# Changing a minibinder against a Rhizobiaceae monooxygenase

A phenylalanine sits on a strand of the target, an antibiotic biosynthesis monooxygenase from Rhizobiaceae, offering both its backbone and its ring to a partner. A 76-residue minibinder lays its second strand alongside it and reaches the nearby helices.

Target sequence: MPHSSALPGNFHLADRPTVFRIDRFTCPRIHWPAFSEKLAFIDEELQQHPDCLLTRVAMTERDDLVYVVTLAEWISRDALLSAKREMAAAYADKGFDPQAFMAERGITGEFATFDTIGF

Starting binder: MEIAIWLAYFKDDEEEPDLELLIVSEAEKKEEVARKVVEEVKRYRPGYKRARIRYQWFEEEGGKKVLKSKEEEVEL

Folding the sequences together gives this model.
């Protein structure tokens, strides 16, 4: 039986759904080259991750800002959590602080996880 | 001064937030920013149980920029 939802609507949640991690960034144009290098590194790591089913990075620019959306589908929420811990440890080992990197450059964002649903 | 603000919203007692935001703000006093952010967190996000707010800024120590941070939690 599919997992029922309290929300109204004609949809269902599987017992163990895949999840999407979707990040939205706003980056000042002058900082885009440095930011894009970090995004490329992360995208390469995700493409090789056995638990990451899909990775996409998209952008548009308006005025002096670059808007970026990154999207990754993971086999489970636990897999996503494990990957986040692995990446955080790898960053710490290399002396890279992504929060500081973004704060120094005025990069802002919204980062959220979504359960895959069916109909 | 420039202050980076990380907001994390939780629907339950889990360690993983449901939603995270990174905002950059200009402020003369961090108390002013903190109060405004706490008010906004409570007003905007119905359905969340708690929020974590992390403030980050840079100070110079011995000619180097040093990242400073402060965290607080708010019940919603």
């Amino acid at each position: 039986m599919p997992h029922s939802s309290a929300l109204p609507g004609n949809f269902h949640l599987a017992d163990r759904p895949t999840v999407f991690r979707i990040d939205r960034f706003t980056c000042p144009r002058i900082h885009w080259p440095a930011f894009s290098e970090k995004l490329a590194f992360i995208d390469e790591e995700l493409q090789q991750h056995p638990d990451c089913l899909l990775t996409r990075v998209a952008m548009t620019e308006r005025d002096d800002l670059v808007y970026v959306v990154t999207l990754a589908e993971w086999i489970s929420r636990d897999a996503l959590l494990s990957a986040k811990r692995e990446m955080a440890a790898a960053y710490a080992d290399k002396g890279f602080d992504p929060q500081a990197f973004m704060a120094e450059r005025g990069i802002t964002g919204e980062f959220a996880t979504f359960d895959t649903i069916g109909f | 001064m420039e202050i980076a603000i990380w907001l994390a919203y939780f629907k339950d007692d889990e360690e993983e937030p449901d939603l995270e935001l990174l905002i950059v703000s200009e402020a003369e006093k961090k108390e002013e920013v903190a109060r405004k952010v706490v008010e906004e967190v409570k007003r905007y996000r119905p359905g969340y149980k708690r929020a974590r707010i992390r403030y980050q800024w840079f100070e110079e120590e011995g000619g180097k920029k040093v990242l400073k941070s402060k965290e607080e939690e708010v019940e919603l």

Nothing here has been assayed: all structures and effects on binding are a model's predictions. Each design is made from the current lead, initially the starting binder. Residues belong to the binder unless marked as the target's.

## A4->Y, R54->L and F58->D

Would ordering A4->Y, R54->L and F58->D give me a better binder? No, a worse one is predicted.

Y4 rests against target A103 as alanine does. However, L54 cannot make arginine's hydrogen bond to target Q99, and D58 gives up the ring's contact with target E104. Either loss could explain the decline.

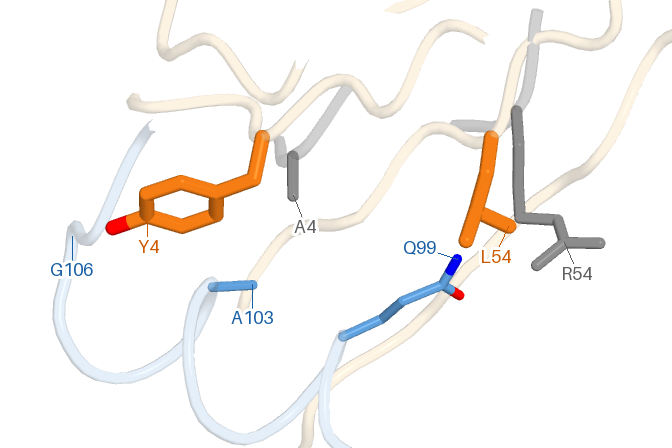
A4->Y and R54->L near target Q99, A103 and G106, with old side chains gray, new ones orange and target residues blue. Each close-up shows one of several predicted models, with close polar atoms joined by dashes; the text follows the consensus of the predictions, so the two can differ.

## D18->M, E20->R and L22->M

Is the design with D18->M, E20->R and L22->M an improvement or a regression? A large regression in predicted binding.

In the current lead, D18 only grazes the target, while E20 forms salt bridges with target R21 and K84, and L22 nestles against target M102, T108 and F111. The new design cannot be placed reliably. Arginine facing positive charges is a plausible cause, though it is not tested alone.

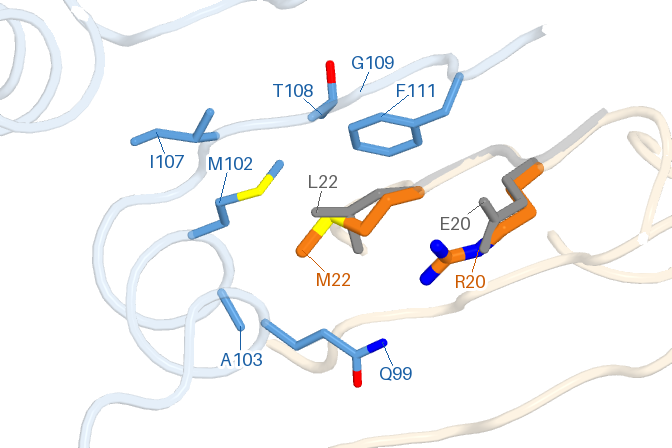
L22->M and E20->R with target M102, T108 and F111.

## E16->I, F58->Y and L67->V

Do E16->I, F58->Y and L67->V reduce affinity? Yes, computed affinity falls.

I16 still touches target L81 but has no charge to pair with target K84, and the shorter V67 no longer reaches target A100. Y58 preserves the contact with target E104. A new salt bridge from R54 to target D97 apparently fails to offset the losses.

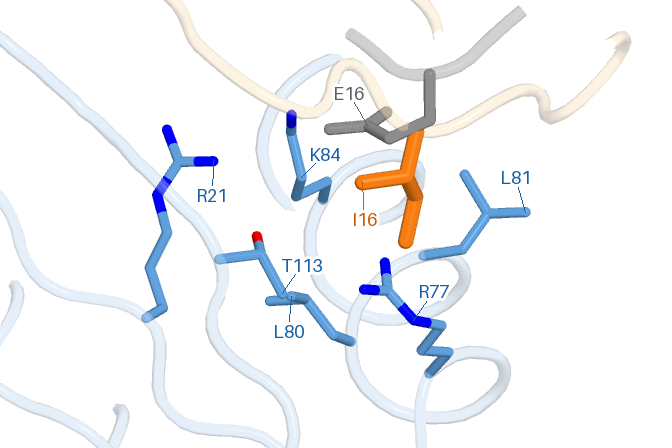
E16->I near target R77, L81 and K84.

## Q56->M

Is Q56->M harmful or helpful to the complex? Very helpful, the model predicts, and this design becomes the current lead.

On the third strand, glutamine merely brushes target Q99. Methionine, flexible and nonpolar, settles against target Q99 and A103, probably covering that helix better. Elsewhere, L22 gains target I107 and R54 pairs with target D97, while V24 slips from target T108.

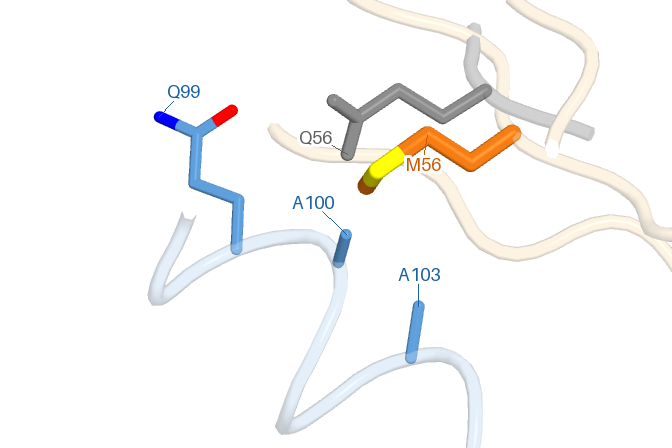
Q56->M beside target Q99, A100 and A103.

## L19->V

Should I expect L19->V to boost binding? No, expect a steep decline.

L19, on the second strand, lies against target E110. With valine, the model finds no dependable arrangement of the complex. The shorter side chain may lose that contact or disturb the binder's own packing, but the contacts cannot settle which.

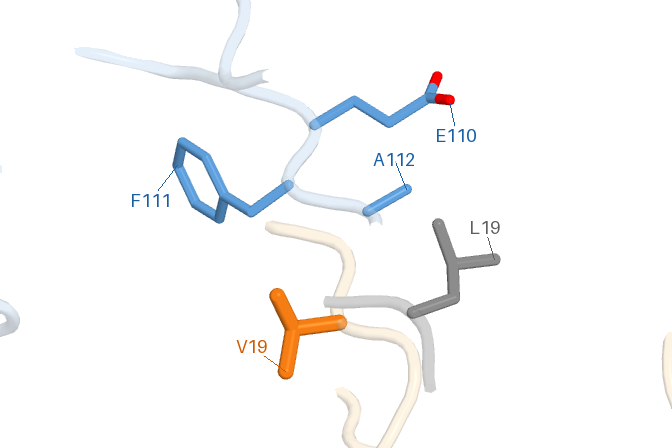
L19->V laid onto the current lead's pose, near target E110, F111 and A112.

## V24->L, A51->V and K70->E

With V24->L, A51->V and K70->E, is the binder stronger or weaker? Stronger, by prediction, and all three changes carry forward.

V24 hardly reaches target T108, whereas the longer leucine sits against target G106 and T108. Positions 51 and 70 make no lasting target contact before or after. Leucine's reach is the visible explanation, although the other changes may contribute through the fold.

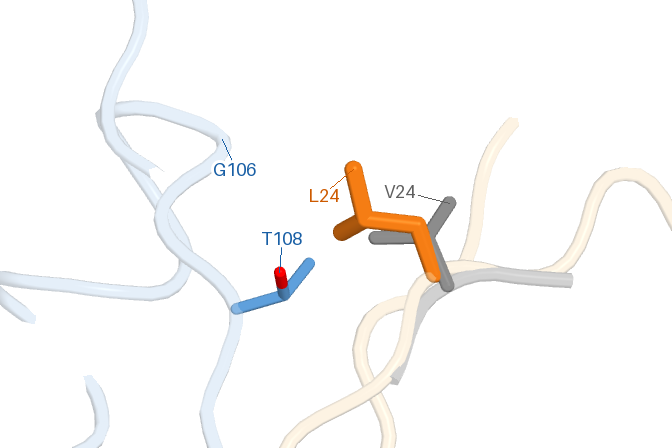
V24->L beside target G106 and T108.

## D18->L, L22->A and K65->M

Would ordering D18->L, L22->A and K65->M get me a better binder than the current lead? No, the model expects a worse one.

A22 keeps the backbone hydrogen bond to target G109 and touches target T108 and F111, but loses target M102 and I107. Positions 18 and 65 have only glancing contacts to begin with, so reduced hydrophobic packing at 22 seems the likeliest cost.

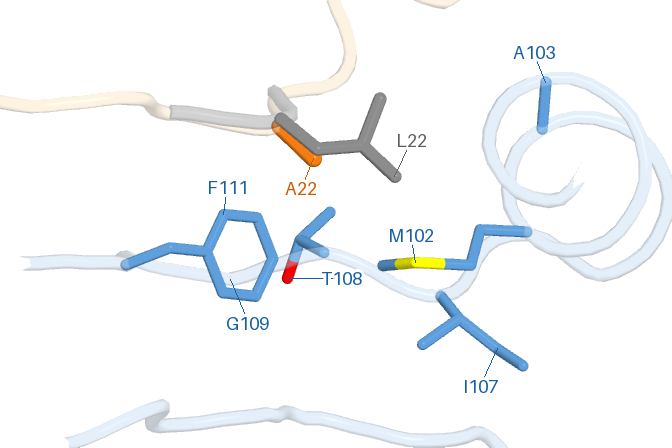
L22->A among target M102, I107, T108 and F111.

## W6->F, E20->Q and L24->A

Are W6->F, E20->Q and L24->A an improvement or a regression for binding? A large predicted regression.

No trustworthy pose emerges, so only the old contacts offer clues. The changes shrink the ring that meets target Q99, M102 and F111, neutralize the charge facing target R21 and K84, and shorten the side chain on target G106 and T108. Each could contribute.

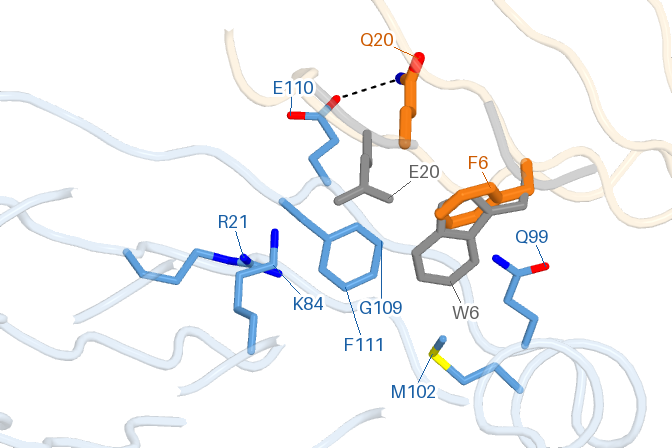
E20->Q and W6->F with target R21, K84, Q99 and F111.

## W6->E, L22->A and L24->V

Do W6->E, L22->A and L24->V lower affinity? Yes, modelled affinity drops sharply.

E6 hydrogen-bonds to target Q99 but lacks tryptophan's contacts with target M102 and F111. A22 also lets go of target M102 and I107, and V24 only skims target T108. The new polar bond seems a poor trade for so much nonpolar surface.

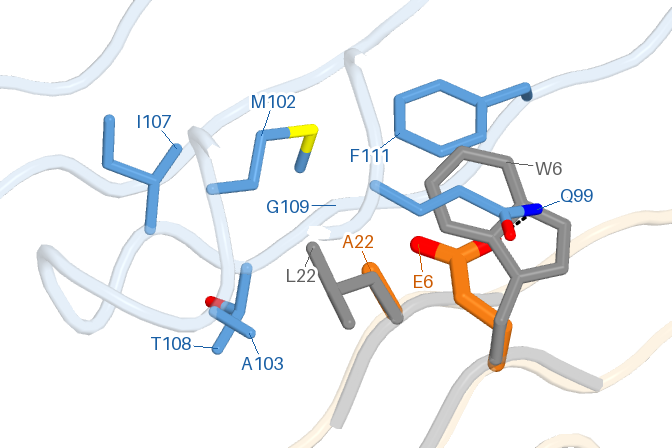
L22->A and W6->E near target Q99, M102 and F111.

## W6->H, E16->Y and E20->Y

Are W6->H, E16->Y and E20->Y harmful or helpful? Harmful to the predicted complex.

H6 hydrogen-bonds to target Q99 but misses target M102 and F111. Y16 leans on target L81 and R85, and Y20 stays on target F111, yet the glutamates' salt bridges vanish. An added backbone bond between D18 and target T113 may soften the damage.

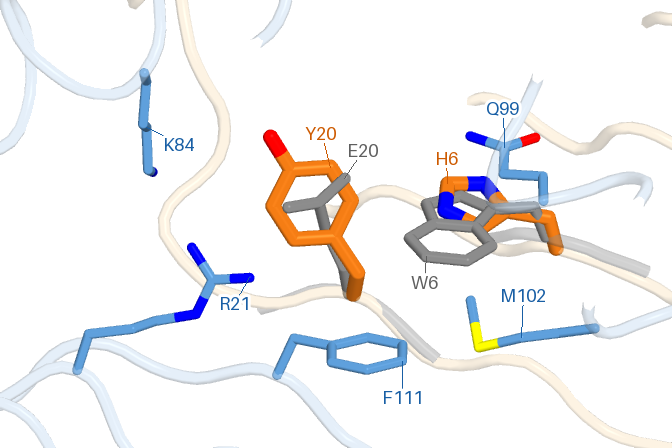
E20->Y and W6->H with target R21, K84, Q99 and F111.

## E20->L

Should I expect a boost in binding from E20->L? No, a large decline is expected.

Leucine retains both the backbone hydrogen bond and the packing with target F111. What disappears is the charge pairing with target R21 and K84. Because this change comes alone, it is the clearest evidence that the carboxylate matters.

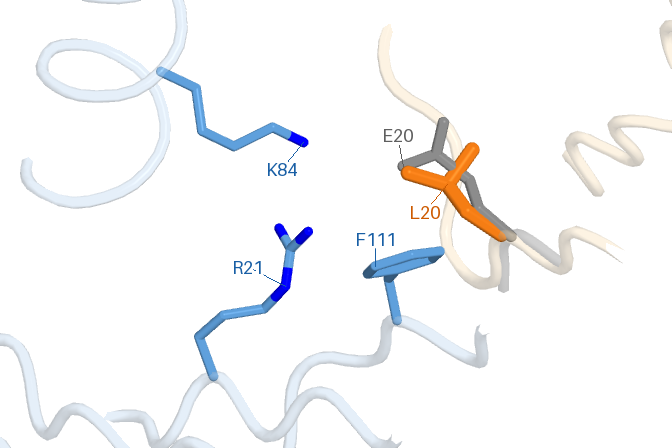
E20->L beside target R21, K84 and F111.

## L22->F

Would you call the L22->F binder stronger or weaker? Weaker, as modelled.

The backbone bond to target G109 survives, but the ring meets target Q99, M102 and A103, leaving target I107 and T108. W6 also loses target M102, which suggests that the bulkier residue crowds its neighbor.

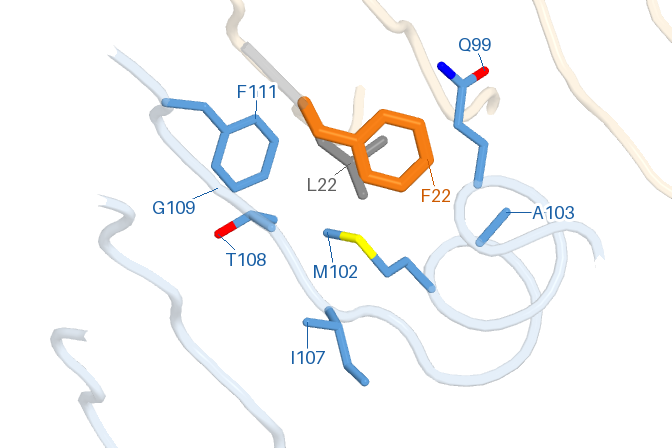
L22->F among target Q99, M102, A103 and I107.

## A4->P, E20->V and L22->R

Would ordering A4->P, E20->V and L22->R give me a better binder? No, a far worse one is predicted.

The binder's placement becomes uncertain. Proline may disrupt the first strand where A4 meets target A103, valine cannot form E20's salt bridges, and arginine brings charge to the nonpolar patch around target M102. Their effects cannot be separated.

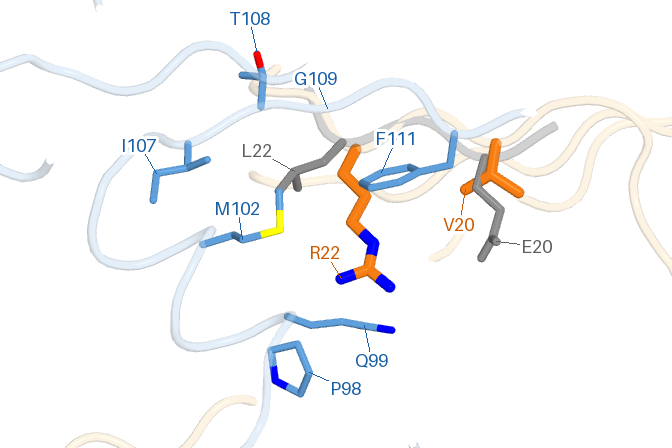
L22->R and E20->V with target M102, I107 and F111.

## E16->Q

Is E16->Q an improvement or a regression? Neither; predicted binding is on par, and the current lead stays.

In this loop, glutamine replaces the salt bridge to target K84 with a hydrogen bond, bonds to the backbone of target L81, and rests against both. Neutral polar contacts apparently substitute for charge here.

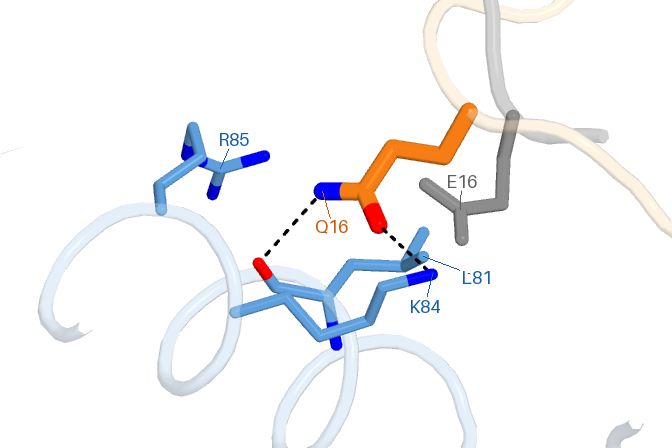
E16->Q near target L81, K84 and R85.

## I3->V, D12->P and S25->V

Do I3->V, D12->P and S25->V reduce affinity? No, they raise predicted affinity, and this design becomes the current lead.

None of these positions steadily touches the target, before or after. Instead, nearby loop contacts change: E14 pairs with target R77, the P17 backbone bonds to target K84, and E16 gains target R85 while losing its salt bridge. Proline may reshape the loop, and valine suits strands, but no change is isolated.

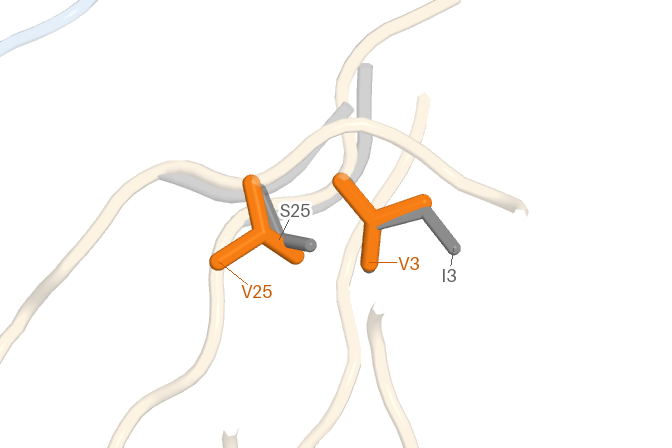
I3->V and S25->V, with no target residue close enough to draw.

## W6->L, E20->V and K65->Y

Are W6->L, E20->V and K65->Y harmful or helpful to the complex? Very harmful, by prediction.

L6 loses target Q99, V20 forfeits the salt bridges to target R21 and K84, and Y65 drops a faint contact with target E104. The binder also shifts, separating E16 from target R85, R54 from target D97 and M56 from target A103. Given E20->L, the missing charge is probably part of the cause.

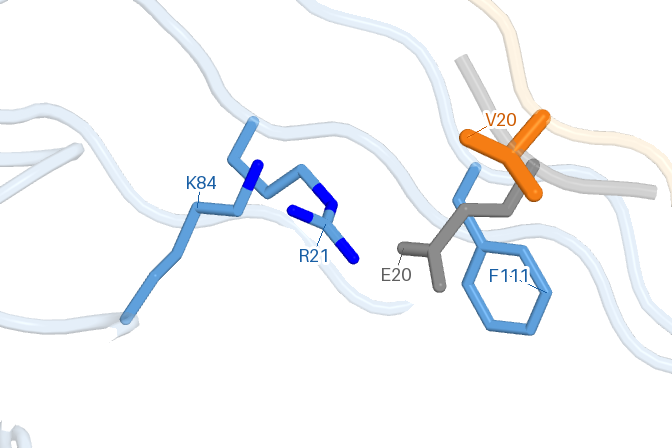
E20->V beside target R21, K84 and F111.

## What this target wants

The best design carries Q56->M, V24->L, A51->V, K70->E, I3->V, D12->P and S25->V. It is predicted to bind far better than the start, with a confidently modelled interface.

Final binder: MEVAIWLAYFKPDEEEPDLELLILVEAEKKEEVARKVVEEVKRYRPGYKRVRIRYMWFEEEGGKKVLKSEEEEVEL

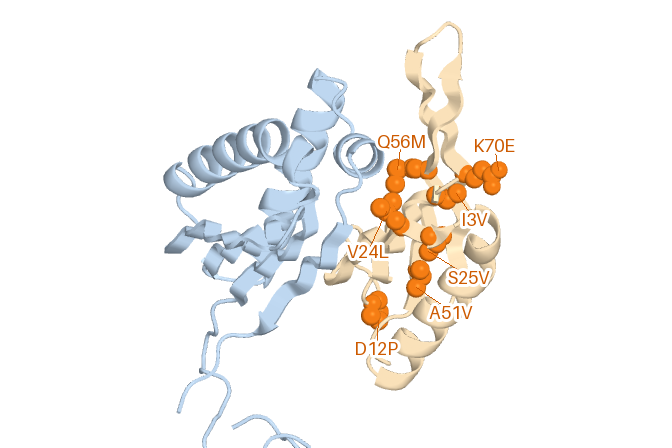
The final complex, with the target pale blue, the binder pale orange and side chains that differ from the start as orange spheres.

The predictions favor a binder strand whose backbone pairs with target G109 and F111. Along it, they favor glutamate at 20 facing target R21 and K84, leucine at 19, leucine at 22 against target M102 and T108, and probably leucine at 24 reaching target G106.

Against the helix bearing target Q99 and A103, they prefer methionine to glutamine at 56. Tryptophan at 6 and arginine at 54 look worth keeping, though neither is changed alone. Loop position 16 accepts glutamate or glutamine, and changes away from the interface may also help.

The predictions argue against removing the charge at 20, shortening 19 to valine, making 22 much smaller or bulkier, and trading nonpolar packing around target M102 for polar contacts.